# Exploring a nanobody interface with the exodeoxyribonuclease 7 small subunit

Target, the exodeoxyribonuclease 7 small subunit from Tissierellia: MAKEQNKDFSYEKSIARINELLEKMENDDISLSENMEYFKEAKSLIRLCNEYLSNMEKEFEVIVANDYKDNELHDEDFELN

Starting nanobody (VHH): EVQLVESGGGLVRAGGSLRLSCAASLRTSSYSIISMGWFRQDPGKEREFVAAIFTIIDSTSYPDSVKGRFTISKDNARNAVYLQMNNLKPEDTAVYYCAVAREYTYRSEDYDYWGQGTQVTVSS

Co-folded model of the target and the binder:
């Protein structure tokens, strides 16, 4: 299926939320307990983003490997120097 | 403290559909529900992640085994979550659990409160 992963995890929304949390934590009016809750939320969201990026890196490596297979002459040119 | 009540389980033939419901109620103080999820378990096995909705960013997550067949949704007014299960297969047979967490996660050990479970049985 060319269909995306069930729009399930949105990297864009996650980054936007992380930035919002950072702004909230920089506010001098925030209590210690509120700050800790924002930090906890941000930490777990960053963890999810890192997993997402790791999965994308695996997919990218497959694409790059297939591209090298199609362009073996490029590798040979590099080695002749 | 959070209490969770599941409903909607039952017996269905392969290819059929079921809709599970889970209502969350907070008995005391503020518990911030960040994730609402469904897990399933066969006897003697570990709980398997089925679906999660991340309430603040309104985003969902599914493993490949149910993607495209199962849909999680929420009702913010009721603190409720639903699991629509379509094109059910015999391997979907399990006890299904609703759970909530204070962080973004699909790991069962990170979920704080759990329902008692509802049986889903899919016959050939």
């Amino acid at each position: 299926m060319a269909k995306e992963q069930n729009k399930d995890f949105s990297y864009e929304k996650s980054i936007a939320r992380i930035n919002e949390l950072l702004e909230k934590m920089e506010n001098d009016d925030i209590s210690l307990s509120e700050n800790m809750e924002y930090f906890k939320e941000a930490k777990s969201l960053i963890r999810l983003c890192n997993e997402y990026l790791s999965n994308m890196e695996k997919e990218f490596e497959v694409i790059v490997a297939n591209d090298y297979k199609d362009n073996e002459l490029h590798d040979e040119d590099f080695e002749l120097n | 403290e959070v209490q969770l009540v599941e409903s909607g389980g039952g017996l269905v033939r392969a290819g059929g559909s079921l809709r599970l419901s889970c209502a969350a109620s907070l008995r005391t103080s503020s518990y911030s529900i960040i994730s609402m999820g469904w897990f399933r378990q066969d006897p003697g096995k570990e709980r398997e992640f089925v679906a999660a909705i991340f309430t603040i960013i309104d985003s969902t997550s599914y493993p490949d085994s149910v993607k495209g067949r199962f849909t999680i949704s929420k009702d913010n007014a009721r603190n409720a979550v639903y699991l629509q299960m379509n094109n059910l297969k015999p391997e979907d047979t399990a006890v299904y659990y609703c759970a909530v967490a204070r962080e973004y996660t699909y790991r069962s050990e990170d979920y704080d409160y759990w329902g008692q479970g509802t049986q889903v049985t899919v016959s050939s």

The site combines a loop near the target's N-terminus, around Phe9, with a helical surface where Leu45 and Leu48 lie among charged residues such as Arg17, Glu41, Arg47 and Glu51. The nanobody approaches mainly through its binding loops, CDR1, CDR2 and CDR3. Numbering runs sequentially along each chain and follows no antibody scheme.

Every structure here, like every gain, loss or tie, is computed rather than measured. Each mutant is built on and compared with the running best, initially the starting design.

## Tyr106 to Pro and Arg107 to Asp

Q: In CDR3, Tyr106 rests against target Leu48 and hydrogen-bonds to Glu51, while Arg107 has no consistent partner. What do proline and aspartate do here?

A: The mutant scores far below the running best and cannot be placed reliably. Lost ring contacts, a constrained backbone or the charge reversal could each contribute.

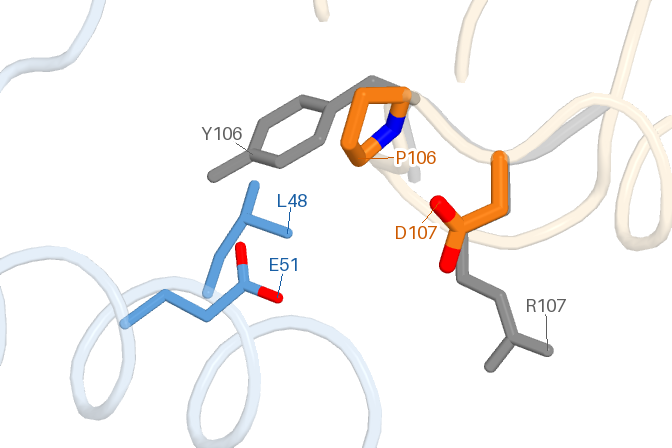
Tyr106 to Pro and Arg107 to Asp, overlaid on the earlier pose, with old side chains gray, new ones orange, and target Leu48 and Glu51 blue. Each close-up shows one of several predicted models, with close polar atoms joined by dashes; some don't hold up in repeat predictions, and the text doesn't count them.

## Ile34 to Lys

Q: Ile34 in CDR1 sits against target Glu41. How does lysine compare?

A: It gives a poorer predicted binder with an uncertain pose. Despite the nearby acid, this spot may suit a compact hydrophobic side chain better than a long, charged one.

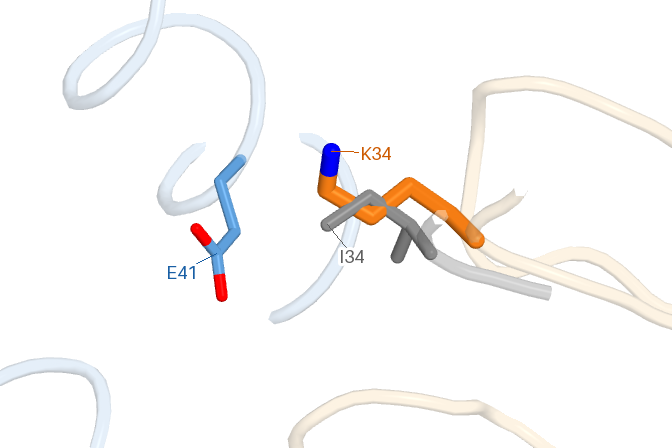
Ile34 to Lys, with target Glu41.

## Ser108 to Ala

Q: Ser108 in CDR3 makes no lasting contact with the target. What happens with alanine?

A: The mutant scores about level, and serine stays. Alanine finds no partner either, suggesting that the hydroxyl contributes little.

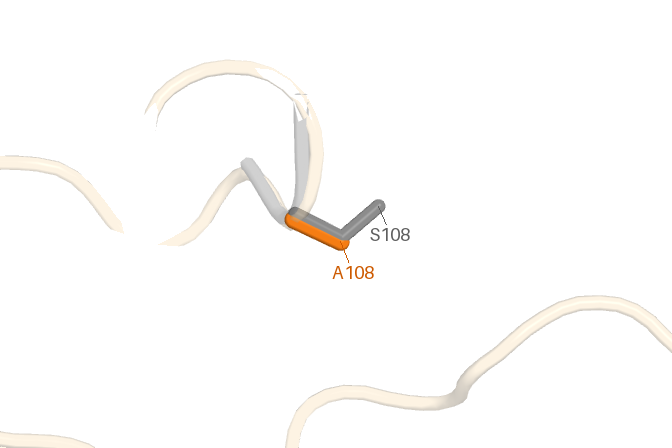
Ser108 to Ala, with no target residue close enough to draw.

## Ile56 to Ser

Q: Ile56 in CDR2 leans on target Arg17. What follows from putting serine there?

A: The design underperforms in silico, and its placement becomes uncertain. Arginine's long side chain offers a packing surface that small, polar serine probably cannot cover.

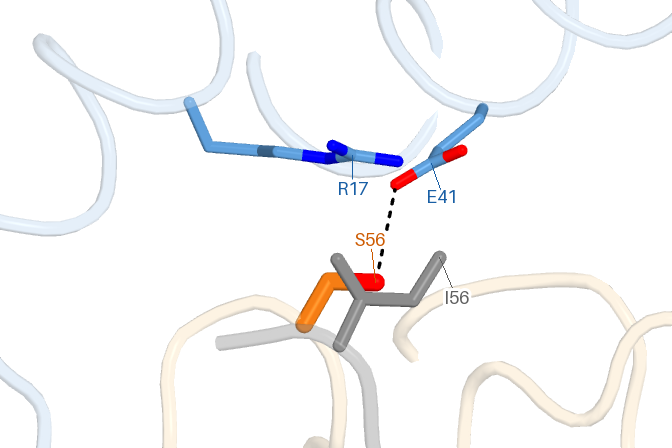
Ile56 to Ser, with target Arg17 and Glu41.

## Ile34 to Lys and Glu103 to Ala

Q: Ile34 touches target Glu41, while CDR3's Glu103 touches target Ser44 and forms a salt bridge with Arg47. How do lysine and alanine fare together?

A: They score below the running best, with no dependable pose. Lys34 is already unfavorable alone, so the cost of removing the salt bridge remains unclear.

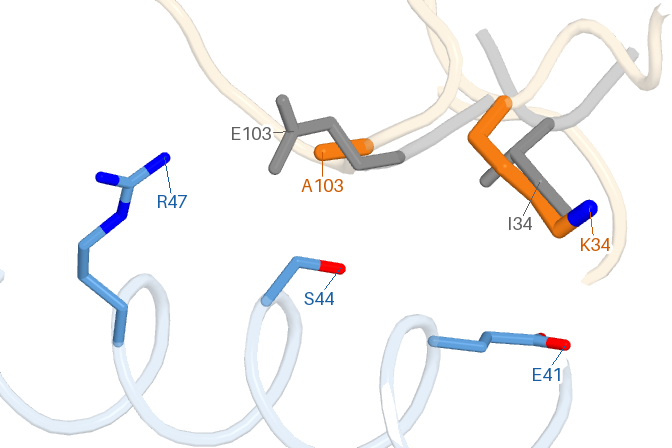
Ile34 to Lys and Glu103 to Ala, with target Glu41, Ser44 and Arg47.

## Ile34 to Asn and Arg102 to Gly

Q: Ile34 meets target Glu41, and CDR3's Arg102 pairs with target Glu37 near the positively charged Lys40. What if they become asparagine and glycine?

A: The result is a poorer predicted binder. Asn34 only grazes Glu41 and Gly102 only brushes Lys40, although binder Ile57 gains contact with target Leu45. Thinner packing or the lost salt bridge may be responsible.

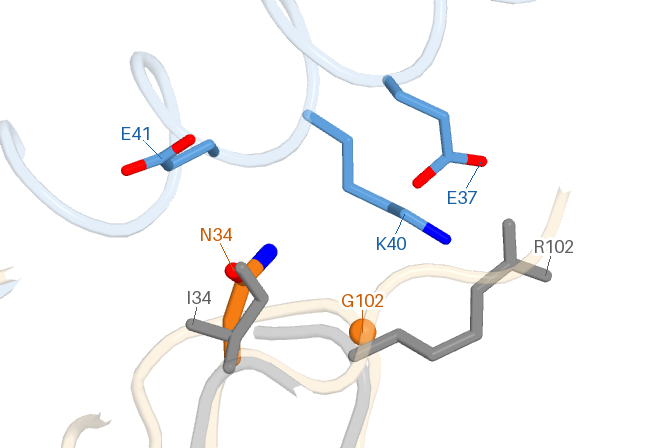
Ile34 to Asn and Arg102 to Gly, with target Glu37, Lys40 and Glu41.

## Ser32 to Arg

Q: Ser32 in CDR1 has no regular partner on the target. What does arginine do in its place?

A: It outperforms serine in silico, and this mutant becomes the running best. Arg32 forms a salt bridge with target Glu41, which seems to outweigh its closeness to positively charged target Arg17. Elsewhere, binder Arg102 is no longer near target Lys40, possibly easing repulsion, and binder Tyr106 loses its hydrogen bond to Glu51.

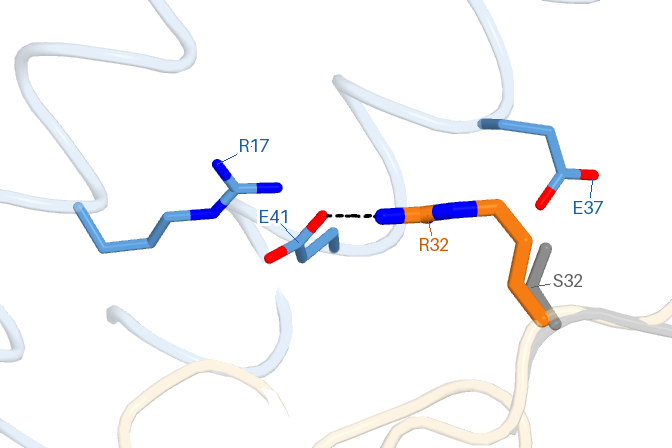
Ser32 to Arg, with target Arg17, Glu37 and Glu41.

## Ser61 to Arg and Glu103 to Tyr

Q: CDR2's Ser61 hydrogen-bonds to target Asn6, and Glu103 engages target Ser44 and Arg47. What comes of substituting arginine and tyrosine?

A: The mutant scores below the running best. In a shifted pose, Arg61 pairs with target Glu51, while Tyr103 hydrogen-bonds to target Glu37 and lies against Lys40 and Glu41. These contacts apparently do not make up for the original arrangement.

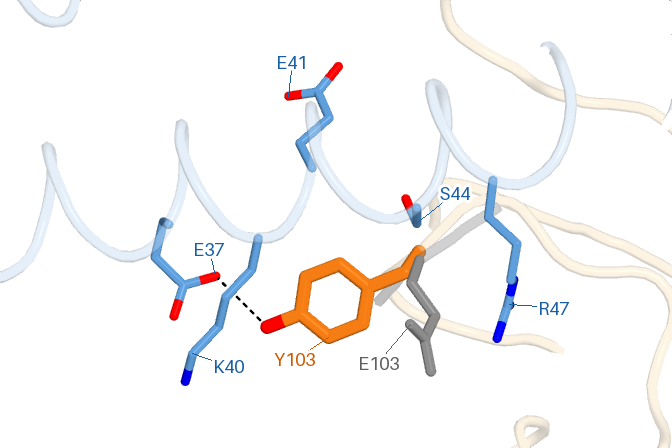
Glu103 to Tyr, with target Glu37, Lys40, Glu41, Ser44 and Arg47.

## Arg102 to Ser

Q: In the running best, Arg102 no longer has a persistent target contact. How does serine compare?

A: Predicted binding is about the same, and the substitution is not kept. The pose shifts and binder Thr60 gains a backbone hydrogen bond with target Phe9. Ser102 has no stable partner either, so the arginine appears dispensable.

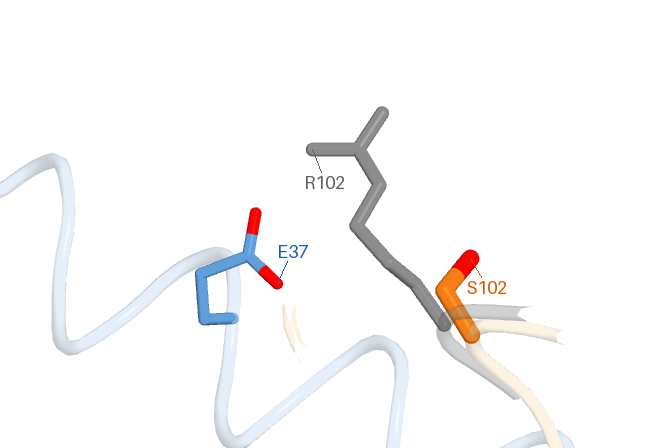
Arg102 to Ser, with target Glu37.

## Tyr104 to Leu

Q: CDR3's Tyr104 hydrogen-bonds to target Glu41 and nestles against Glu41, Ser44 and Leu45, while its backbone bonds to Ser44 and Arg47. What happens with leucine?

A: This is a far poorer predicted binder, with no reliable placement. Leucine is hydrophobic but lacks the broad ring and hydroxyl that probably let tyrosine serve both nonpolar and polar neighbors.

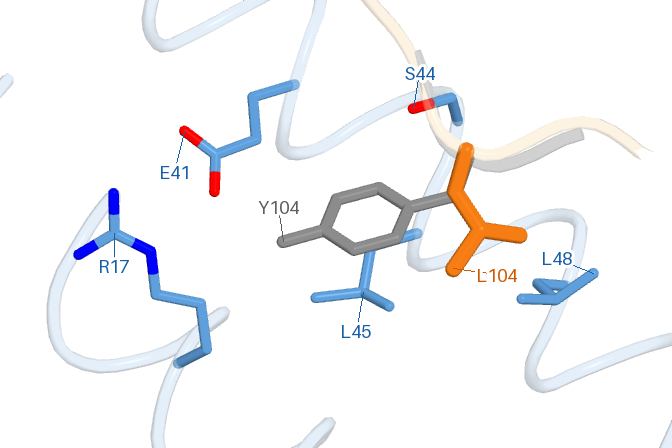
Tyr104 to Leu, overlaid on the earlier pose, with target Arg17, Glu41, Ser44, Leu45 and Leu48.

## Tyr104 to Lys

Q: Tyr104 has an acidic partner in target Glu41, alongside Ser44 and Leu45. How does lysine fare there?

A: It scores far below tyrosine, again without a trustworthy pose. A possible charge pair seems no replacement for the ring's shape and packing.

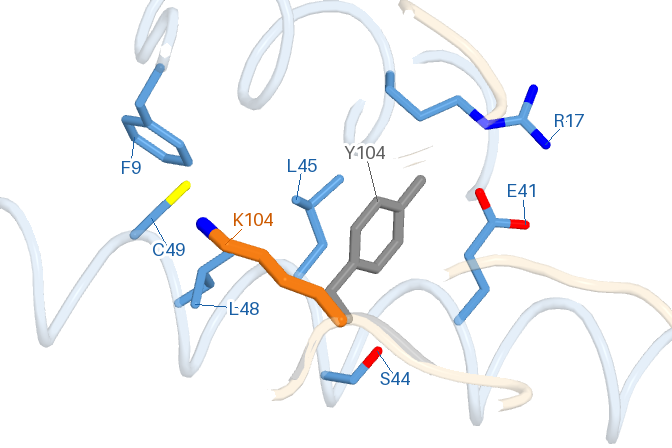
Tyr104 to Lys, overlaid on the earlier pose, with target Phe9, Arg17, Glu41, Ser44, Leu45, Leu48 and Cys49.

## Arg102 to Ser and Arg107 to His

Q: Arg102 lacks a regular partner, and Arg107 now sits near another positive charge, target Arg47. What do serine and histidine bring?

A: The mutant is a better predicted binder, and both substitutions join the running best. His107 hydrogen-bonds to target Glu51, Ser102 stays unengaged, and binder Thr60 gains its backbone bond with target Phe9. Since Ser102 alone is neutral, histidine is the likelier contributor, perhaps by trading repulsion for a hydrogen bond, though it is not tested alone.

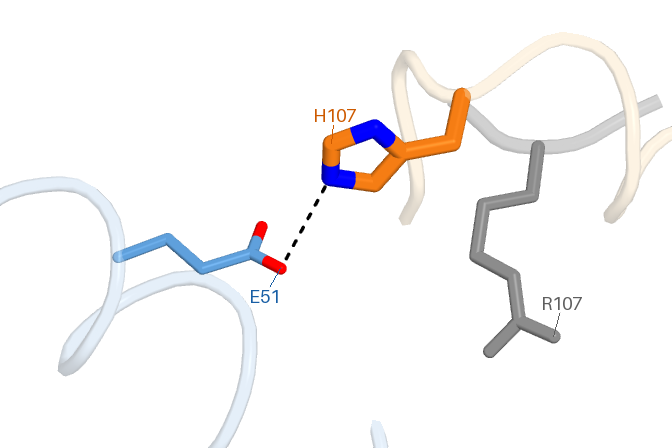
Arg107 to His, with target Glu51.

## Glu103 to Tyr

Q: Glu103 forms a salt bridge with target Arg47. What does tyrosine do as a single substitution?

A: It underperforms in silico. Tyr103 rests against target Ser44 but cannot supply the negative charge that Arg47 seems to favor nearby.

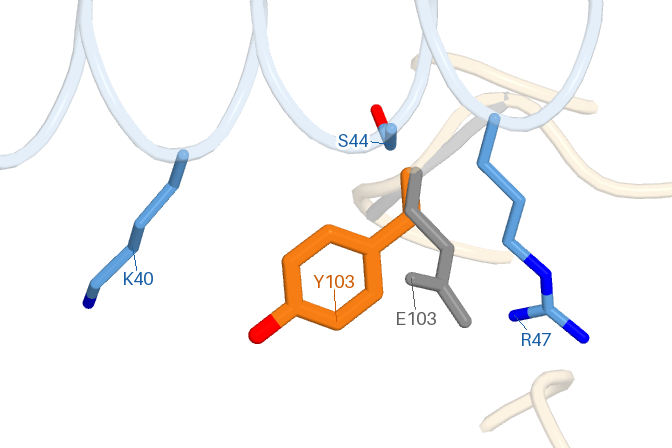
Glu103 to Tyr, with target Lys40, Ser44 and Arg47.

## Thr60 to Trp and Tyr104 to Val

Q: CDR2's Thr60 bonds backbone to backbone with target Phe9, and Tyr104 spans target Glu41, Ser44, Leu45 and Leu48. What if they become tryptophan and valine?

A: The pair scores far below the running best. Trp60 keeps the backbone bond and touches target Lys7. Val104 retains Ser44, Leu45 and Leu48, but both it and binder Ile34 lose Glu41, while binder Arg32 and Ile57 gain contacts elsewhere. Given the other position 104 mutants, losing tyrosine is the likely cause, though tryptophan may contribute.

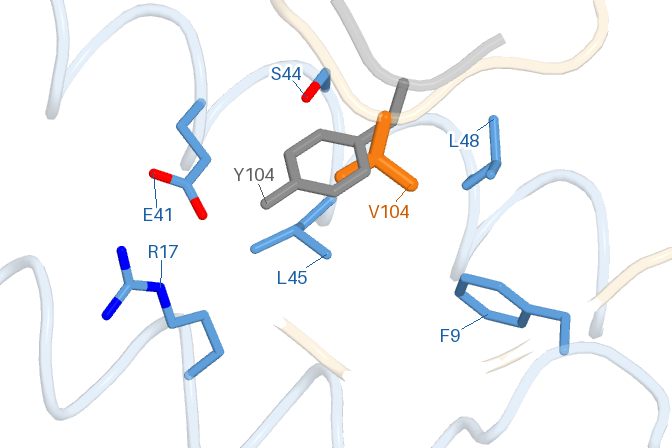
Tyr104 to Val, with target Phe9, Arg17, Glu41, Ser44, Leu45 and Leu48.

## Phe54 to Tyr

Q: Phe54 in CDR2 lies against target Phe9 and Leu48. What is the effect of adding a hydroxyl to make tyrosine?

A: The mutant scores above the running best and replaces it. Tyr54 touches the same residues, so the contacts do not explain the gain.

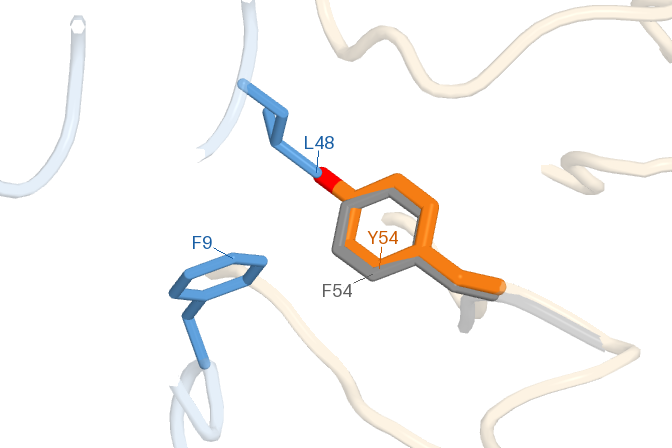
Phe54 to Tyr, with target Phe9 and Leu48.

## Tyr54 to Phe and Tyr106 to Pro

Q: Tyr54 contacts target Phe9 and Leu48, and Tyr106 also meets Leu48. How do phenylalanine and proline compare?

A: They make a poorer predicted binder, so both tyrosines stay. Phe54 keeps only Leu48, and Pro106 merely skims Leu48 and Glu51. Binder Asp58 loses a backbone bond to target Lys13, while binder Ile57, Ser59 and Ser102 gain contacts. Undoing a favorable substitution and removing the ring at 106 may both matter.

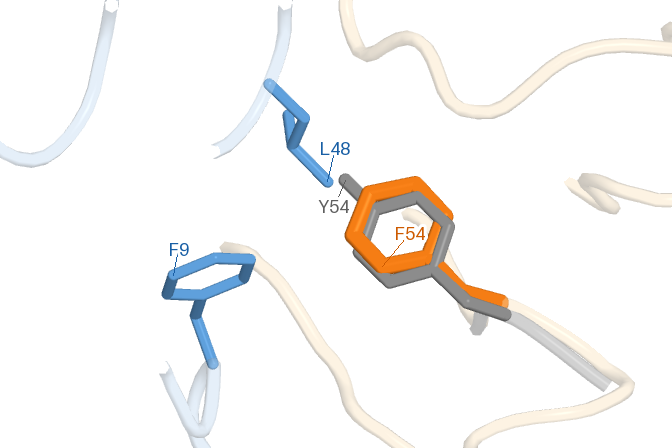
Tyr54 to Phe, with target Phe9 and Leu48.

## The final design

The overall best carries Ser32 to Arg, Phe54 to Tyr, Arg102 to Ser and Arg107 to His. It is a far better predicted binder than the start, with moderate confidence in the modelled interface.

Final sequence: EVQLVESGGGLVRAGGSLRLSCAASLRTSSYRIISMGWFRQDPGKEREFVAAIYTIIDSTSYPDSVKGRFTISKDNARNAVYLQMNNLKPEDTAVYYCAVASEYTYHSEDYDYWGQGTQVTVSS

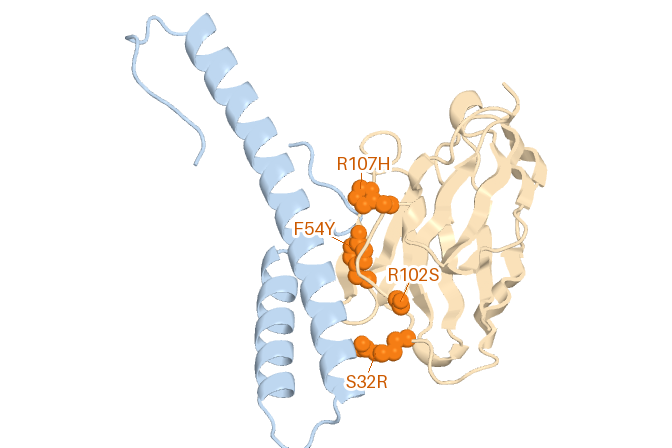
The final complex, with the target pale blue, the binder pale orange and side chains that differ from the start as orange spheres.

## What this target wants

The predictions most clearly favor tyrosine at binder position 104, with its ring against target Leu45 and Leu48 and its hydroxyl at Glu41. They also favor tyrosines at 54 and 106 around Leu48, and isoleucines at 34 and 56 against target Glu41 and Arg17.

Around that center, they favor complementary polar groups: arginine at 32 for target Glu41, histidine at 107 for target Glu51, and glutamate at 103 near target Ser44 and Arg47, although binder Asp110 supplies the Arg47 salt bridge in the final model. Binder Ser59 and Thr60 hold the backbone of the target's N-terminal loop, and framework Lys67 pairs with target Asp8. Positions 102 and 108 tolerate serine and alanine, respectively.

The predictions argue against replacing Tyr104, putting lysine at 34, shrinking 56 to serine or placing tyrosine at 103. Proline at 106 also looks unfavorable, though it appears only alongside other substitutions.